# Mutating a minibinder against a DUF4440 domain-containing protein

The target is a DUF4440 domain-containing protein from Cupriavidus.

Target sequence: MTALLSRTRRTLLTALVVATSPALQAQTVEAPQQLAAANERLRAAMLAPDAAQLDALLHEHLTYGHSSAKVDTKGSLVKALLTGTSKFTRLDFSDQKIDVVGQVATIRYTFDADTHPAGKPPTAVHLQVLSVWLHQPSGWQLFARQAVTQPR

Starting binder sequence: QPPEPVSFEEFQGRAAEMVEANIEESLAEGNDDQFAYLKDPEERKAAREQQQERQRANVRQQAAEIYEENKDGEGRDELEAILESFMNA

Structure prediction before any mutation:
Amino acid sequence: MTALLSRTRRTLLTALVVATSPALQAQTVEAPQQLAAANERLRAAMLAPDAAQLDALLHEHLTYGHSSAKVDTKGSLVKALLTGTSKFTRLDFSDQKIDVVGQVATIRYTFDADTHPAGKPPTAVHLQVLSVWLHQPSGWQLFARQAVTQPR
Amino acid sequence: QPPEPVSFEEFQGRAAEMVEANIEESLAEGNDDQFAYLKDPEERKAAREQQQERQRANVRQQAAEIYEENKDGEGRDELEAILESFMNA
Repeated sequence: MTALLSRTRRTLLTALVVATSPALQAQTVEAPQQLAAANERLRAAMLAPDAAQLDALLHEHLTYGHSSAKVDTKGSLVKALLTGTSKFTRLDFSDQKIDVVGQVATIRYTFDADTHPAGKPPTAVHLQVLSVWLHQPSGWQLFARQAVTQPR
Repeated sequence: QPPEPVSFEEFQGRAAEMVEANIEESLAEGNDDQFAYLKDPEERKAAREQQQERQRANVRQQAAEIYEENKDGEGRDELEAILESFMNA
């Protein structure tokens, strides 16, 4: 009697797991919520550099434009973050505006950070960012980013 | 000891060195792939050089603004940190 109840409960949990599989859960999450989460993962991975997170979030054809008109690729951006030649000690994204059209999205936001490049004094930046994201089978990836210095 | 002051000309020279180092690093990393869509090698070279000159002009202008806003009370290392943050933000 006890073993049959245990088997019945495992069977019911298996059926519920199939109905709530990760693929089905991903399909029910709205794109703007997915993009906000991806942008937060990017913020965290820039603040505490993580090669696996950056690899997952950045498109292979990324163009990453800086306020200076310097353009990084995925490889050069990741190298700068991992080596600390680009280092943040505080990084805040705010006022995020998300627009989704099919498999393409933009996120516009305020980028407010403290920087501490290796061997240099700390300083601060205040930027307005446009980012373009592509929906891939693995999730949303950053395809393009451009920042400009925002007047205070 | 207080930080050494820096002249406008010295800071402009330092800014030029910093942007050339970024350009050299970008070339070593292969960051010029963005021009691969241009089939003609001469057009690719010209496009790359134009982007580099735009970067130089932007850094020169920003260095002038940083100098003017911060020269009173900031030393060379502080001014360079502000410029480096602009260049890599």

All structures and binding effects described here are computed predictions, not experimental measurements.

## 1. A81→F

The first candidate enlarges A81, a residue in the binder's fourth helix that rests against target P121. In a word, the predicted binding is worse, and by a wide margin. The model cannot place this variant reliably, perhaps because a phenyl ring does not fit where a methyl group sits. The starting design remains the running best.

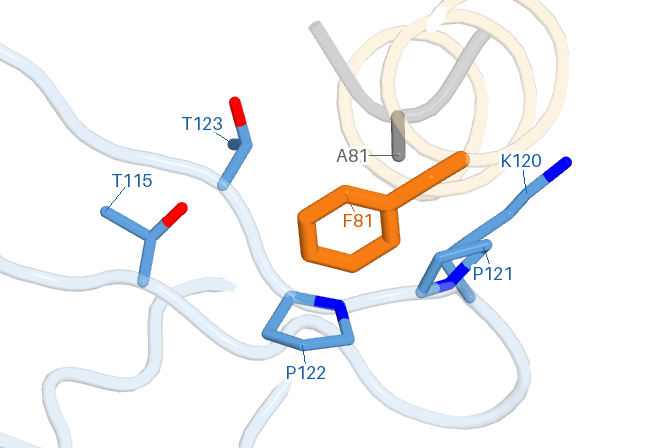
A81→F overlaid on the earlier pose near target K120, P121 and T123, with the old side chain gray, the new one orange and target residues blue. These views use one predicted model apiece and draw its polar contacts as dashes; the discussion ignores those that don't recur across predictions.

## 2. E80→Q

Binder E80, in helix 4, forms a salt bridge with target K120. Bearing E80→Q, the binder is predicted to bind far less strongly, and no dependable pose emerges. Glutamine keeps roughly the shape of glutamate, which suggests that the missing negative charge is responsible.

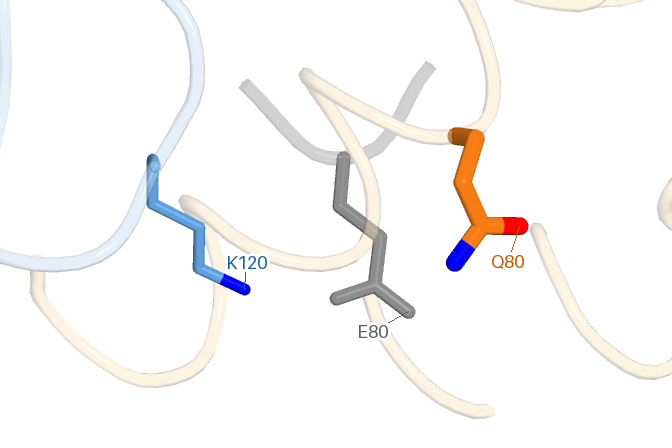
E80→Q overlaid on the earlier pose beside target K120.

## 3. N22→M and A81→Y

Binder N22, in helix 1, lies against target K70, while binder A81 meets target P121. Mutating them to methionine and tyrosine gives a predicted affinity loss. The bound arrangement is uncertain. Another ring at position 81 may crowd the proline, but its effect cannot be separated from the methionine's.

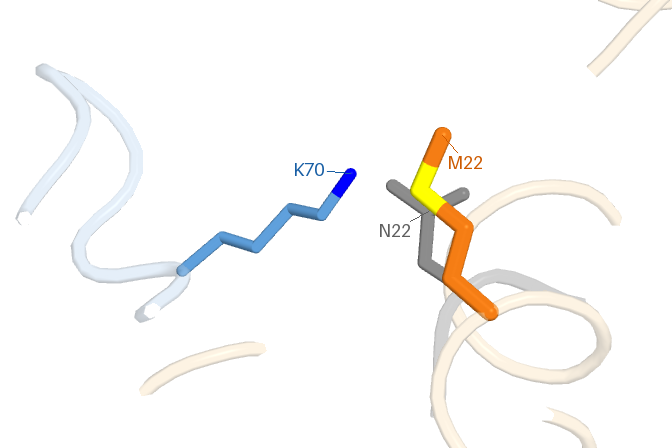
N22→M overlaid on the earlier pose beside target K70.

## 4. A89→L

The binder's last residue, A89, touches target V125 and hydrogen-bonds through its backbone to target H66 and R145. The modelled interaction of the A89→L variant loses much strength against the running best. No reliable pose is found, though a branched, nonpolar side chain might disturb those backbone bonds.

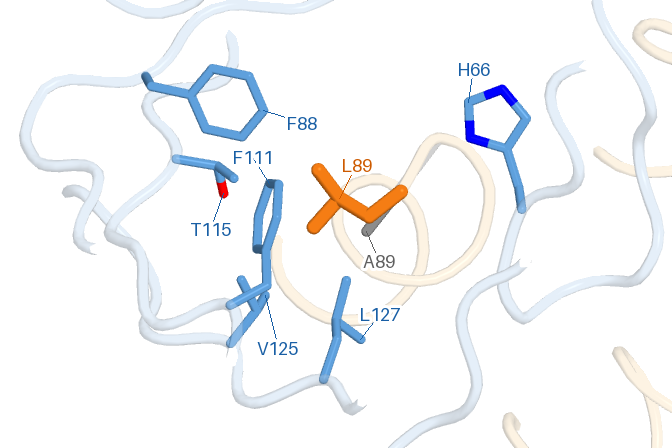
A89→L among target H66, F88, V125 and L127.

## 5. S85→W

Binder S85, in helix 4, sits against target T115 and hydrogen-bonds to it. Summed up briefly, the prediction for S85→W is much worse. The binder has no well-defined placement, plausibly because tryptophan removes the hydroxyl and forces a large ring into a close contact.

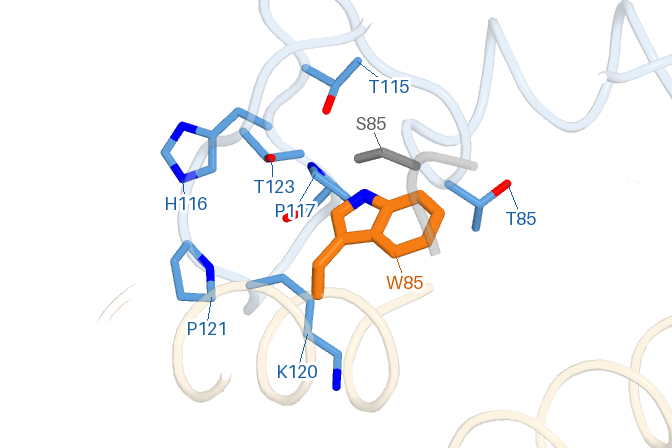
S85→W overlaid on the earlier pose near target T115, P117 and T123.

## 6. Q55→R

Binder Q55, in helix 3, contacts target K70. With Q55→R, the binder is expected to bind more strongly. Arginine lies along both A69 and K70 of the target. Elsewhere, binder Q51 gains a hydrogen bond to the target's A69 backbone, and binder E84 a salt bridge with target K120. Since arginine and lysine are both positive, the benefit probably reflects packing by the long side chain or these indirect changes. This candidate becomes the running best.

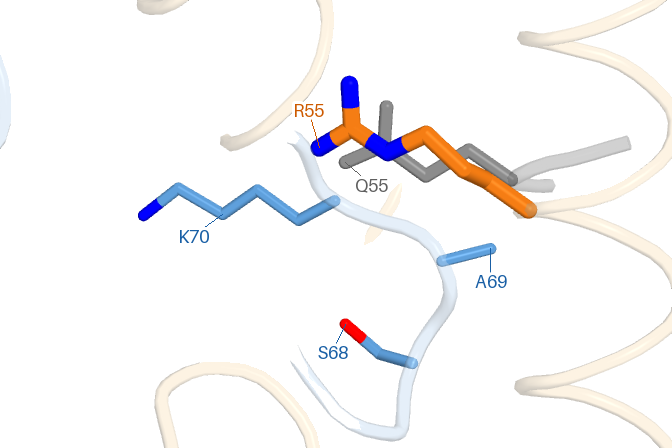
Q55→R beside target S68, A69 and K70.

## 7. N58→T and I82→K

Binder N58, in helix 3, rests on target S68, and binder I82, in helix 4, only grazes target T123. Threonine and lysine at these positions bring a predicted affinity gain.

Both keep their predecessors' contacts. Binder N31 gains a hydrogen bond to the target's V71 backbone and binder A89 reaches target L127, while binder Q51 loses its bond to target A69 and binder M87 its packing against target S68. These shifts do not clearly explain the gain. Both mutations are carried forward.

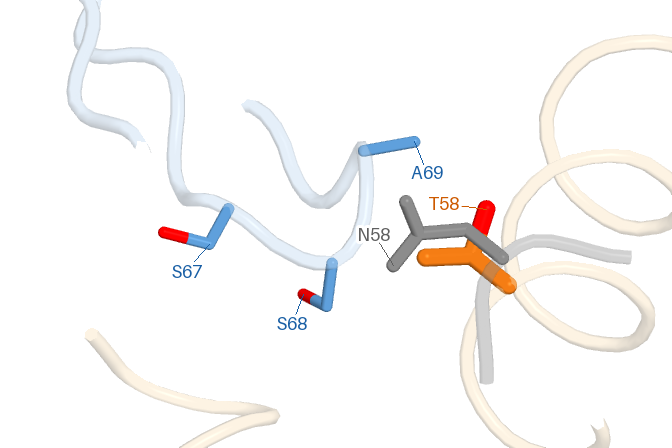
N58→T beside target S67, S68 and A69.

## 8. A81→F and S85→I

In the running best, binder A81 touches target K120 and P121, and binder S85 bonds to target T115. With phenylalanine and isoleucine here, the computed interaction loses a great deal of strength. Both new residues meet target T123 instead, and binder D77, E78 and E80 lose contact with the target's K120–P121 loop. The added bulk seems to displace helix 4.

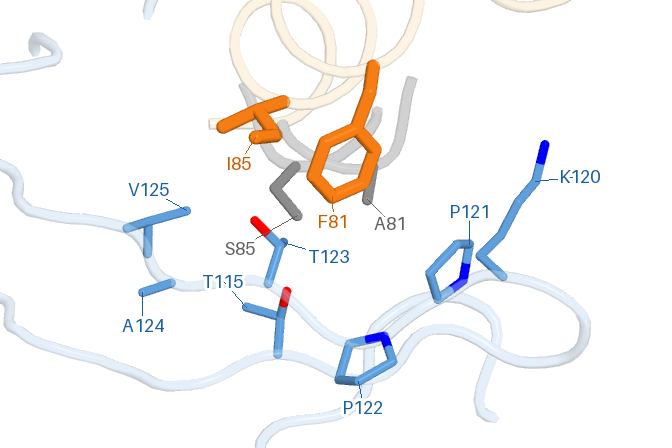
A81→F and S85→I near target T115, P121 and T123.

## 9. E80→L

Binder E80 now lies against target K120. The short verdict on E80→L is far worse predicted binding. The model settles on no trustworthy pose. Leucine and glutamine both remove the charge, so an acid near this lysine appears valuable even when no direct salt bridge is modelled.

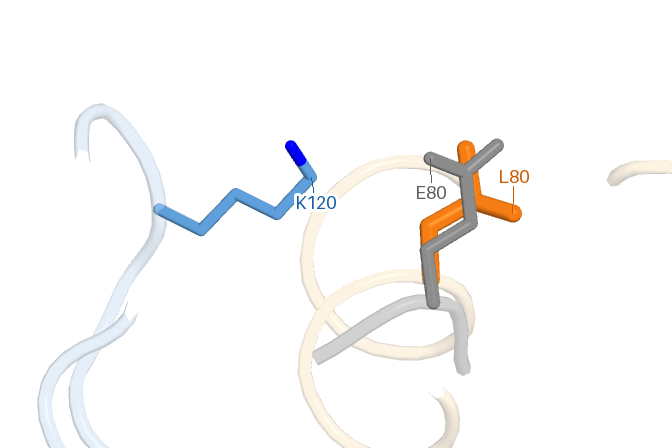
E80→L beside target K120.

## 10. R55→M and E84→Y

Binder R55 contacts target A69 and K70, while binder E84, in helix 4, touches target P117 and pairs with K120. Bearing both mutations, the binder has about the same predicted strength.

Methionine preserves the arginine's contacts. Tyrosine gives up the salt bridge but lies against target P117 and K120 and hydrogen-bonds to the target's T85 backbone. Each may be an adequate substitute, or their effects may cancel. Neither is kept.

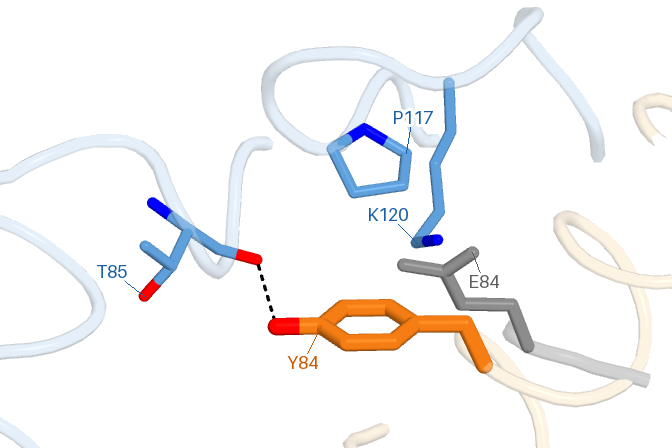
E84→Y near target T85, P117 and K120.

## 11. D77→Q and K82→E

In helix 4, binder D77 leans on target P121, and binder K82 just brushes target T123. The variant with glutamine and glutamate shows a large predicted affinity loss. Its placement is too uncertain to explain why, or to show which change of charge matters.

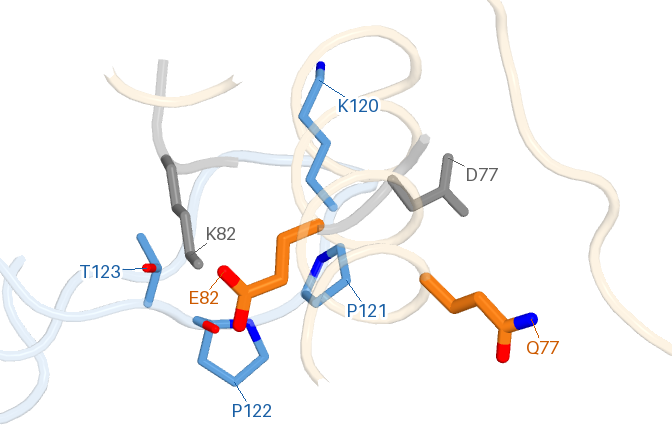
D77→Q and K82→E overlaid on the earlier pose near target P121 and T123.

## 12. Q34→Y and R55→E

Binder Q34, in helix 2, touches target V71, and binder R55 spans target A69 and K70. The modelled interaction of this double mutant loses strength against the running best. Tyrosine adds a contact with target T63, but glutamate retains only K70, and binder N31 loses its bond to target V71. Reduced packing at position 55 may outweigh any attraction to the lysine, although the tyrosine could also contribute.

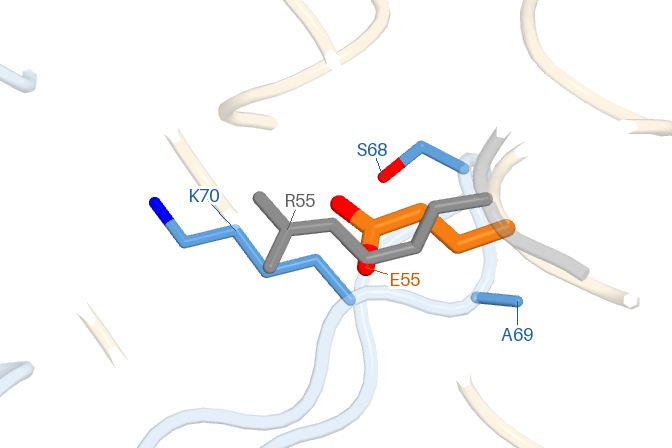
R55→E beside target S68, A69 and K70.

## 13. R55→W and S85→Q

This candidate replaces binder R55, which lies along target A69 and K70, and binder S85, the partner of target T115. Put briefly, the predicted result is far worse. No convincing complex emerges. Either the rigid tryptophan or the longer glutamine could be hard to accommodate.

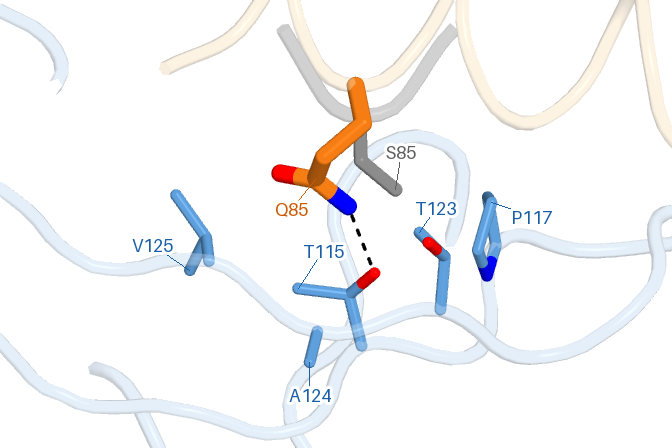
S85→Q near target T115, T123 and V125.

## 14. S85→Q and A89→Q

Binder S85 bonds to target T115, while binder A89 touches target V125 and L127 and bonds through its backbone to R145. With glutamine at both positions, the binder is predicted to bind less strongly.

Binder Q89 gains hydrogen bonds to target H66 and S86 and a contact with F88. Binder Q85, however, leaves T115 for target T123 and V125, and binder D77 and E78 part from target P121. Disruption around position 85 probably outweighs the new terminal contacts.

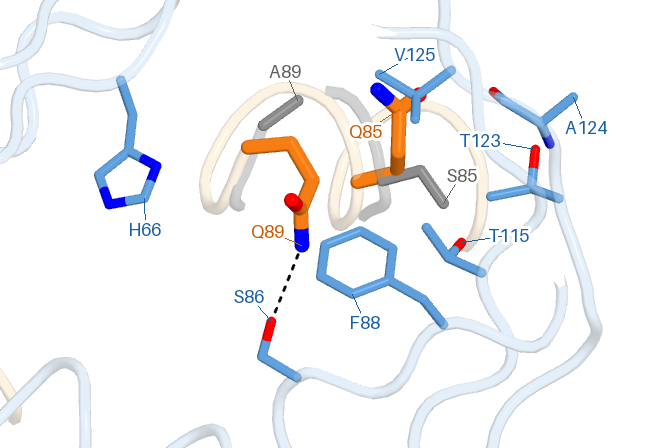
S85→Q and A89→Q among target H66, S86, F88, T115 and V125.

## 15. D77→G and A81→E

Binder D77 and A81 both touch target P121, and A81 also meets target K120. Changing them to glycine and glutamate yields a steep loss in predicted affinity. Glycine makes no lasting contact, glutamate keeps only P121, and binder E78, E80 and E84 lose packing against the same target loop. Glycine may loosen the helix, and position 81 may again be too crowded.

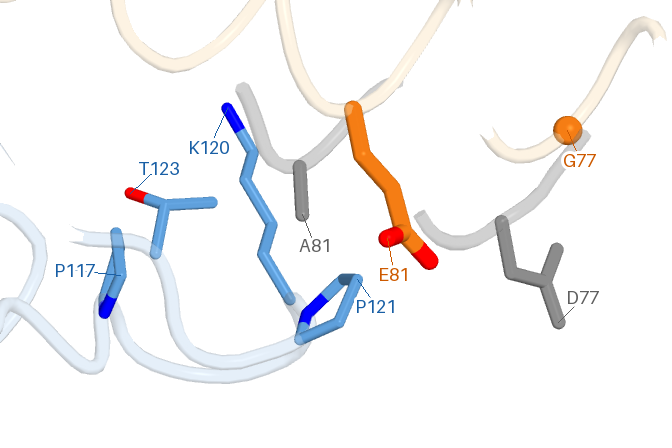
D77→G and A81→E near target P117, K120 and P121.

## 16. R55→I

Here binder R55, the neighbour of target A69 and K70, changes alone. The computed interaction of the R55→I variant is weaker than that of the running best. Isoleucine touches the same residues, while binder Q51 regains its bond to target A69 and binder N31 loses its bond to target V71. The contacts offer no clear cause, but a short, branched side chain may fit less well than a long, flexible one.

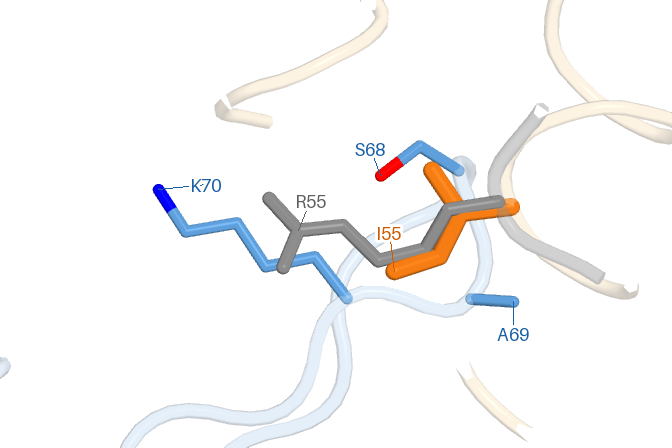
R55→I beside target S68, A69 and K70.

## 17. Q51→H and A89→E

Binder Q51, in helix 3, only skims target A69 and V71. Binder A89 contacts target V125 and L127, with a backbone bond to R145. In a word, the prediction for histidine and glutamate here is better.

Histidine hydrogen-bonds to the target's A69 backbone. Glutamate makes backbone bonds to target H66 and R145, bonds to S86, and lies against F88, T115 and V125. Its polar tip may let it use space that leucine cannot, although neither mutation is tested alone. Both join the running best.

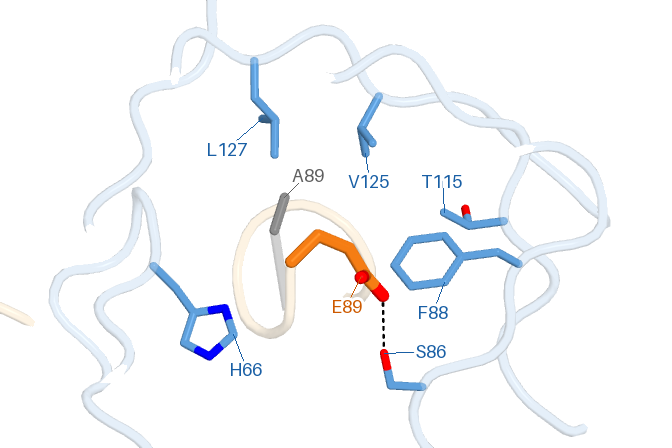
A89→E among target H66, S86, F88, T115 and V125.

## 18. E84→Q

Binder E84 touches target P117 and forms a salt bridge with target K120. Bearing E84→Q, the binder binds with essentially unchanged predicted strength. Glutamine contacts both residues, and binder E80 takes over the salt bridge, which may compensate for the lost charge. The mutation is not kept.

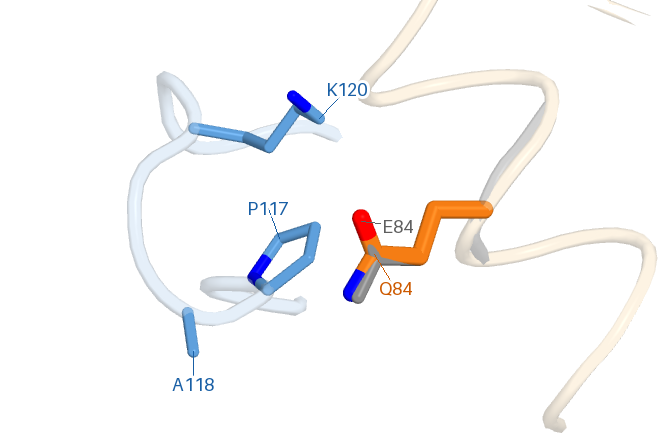
E84→Q near target P117, A118 and K120.

## What the target wants from a binder

The overall best is candidate 17, which carries Q51→H, Q55→R, N58→T, I82→K and A89→E. It ranks far above the start in predicted binding, and its interface is modelled with confidence.

Final binder sequence: QPPEPVSFEEFQGRAAEMVEANIEESLAEGNDDQFAYLKDPEERKAAREQHQERRRATVRQQAAEIYEENKDGEGRDELEAKLESFMNE

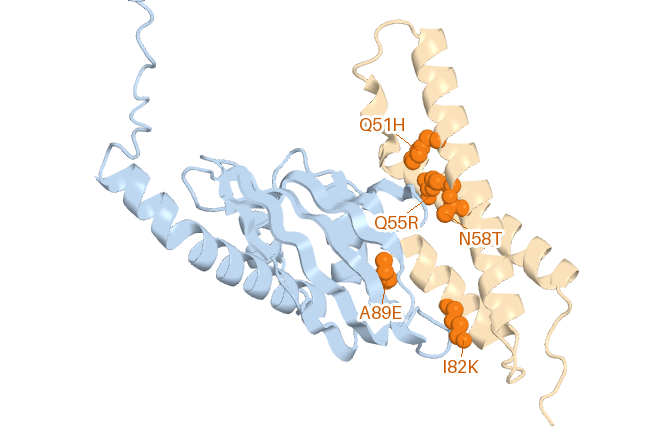
The final complex, with the target pale blue, the binder pale orange and side chains that differ from the start as orange spheres.

The predictions favor a fourth helix that fits closely against target T115 and the P117–P121 loop. On the binder, this means an acid at 80, a small alanine at 81 and a hydrogen-bonding serine at 85, with D77 retained. Position 84 is more tolerant.

Along target S68–K70, they favor a long, flexible side chain such as arginine at binder position 55, accompanied by H51 and T58, whose individual contributions are unresolved, like that of K82. At binder position 89, they favor a polar residue such as glutamate that reaches target S86 while preserving the backbone bonds to H66 and R145.

The binder changes to avoid, by these predictions, are neutralizing 80, enlarging 81 or 85, and placing isoleucine at 55 or leucine at 89.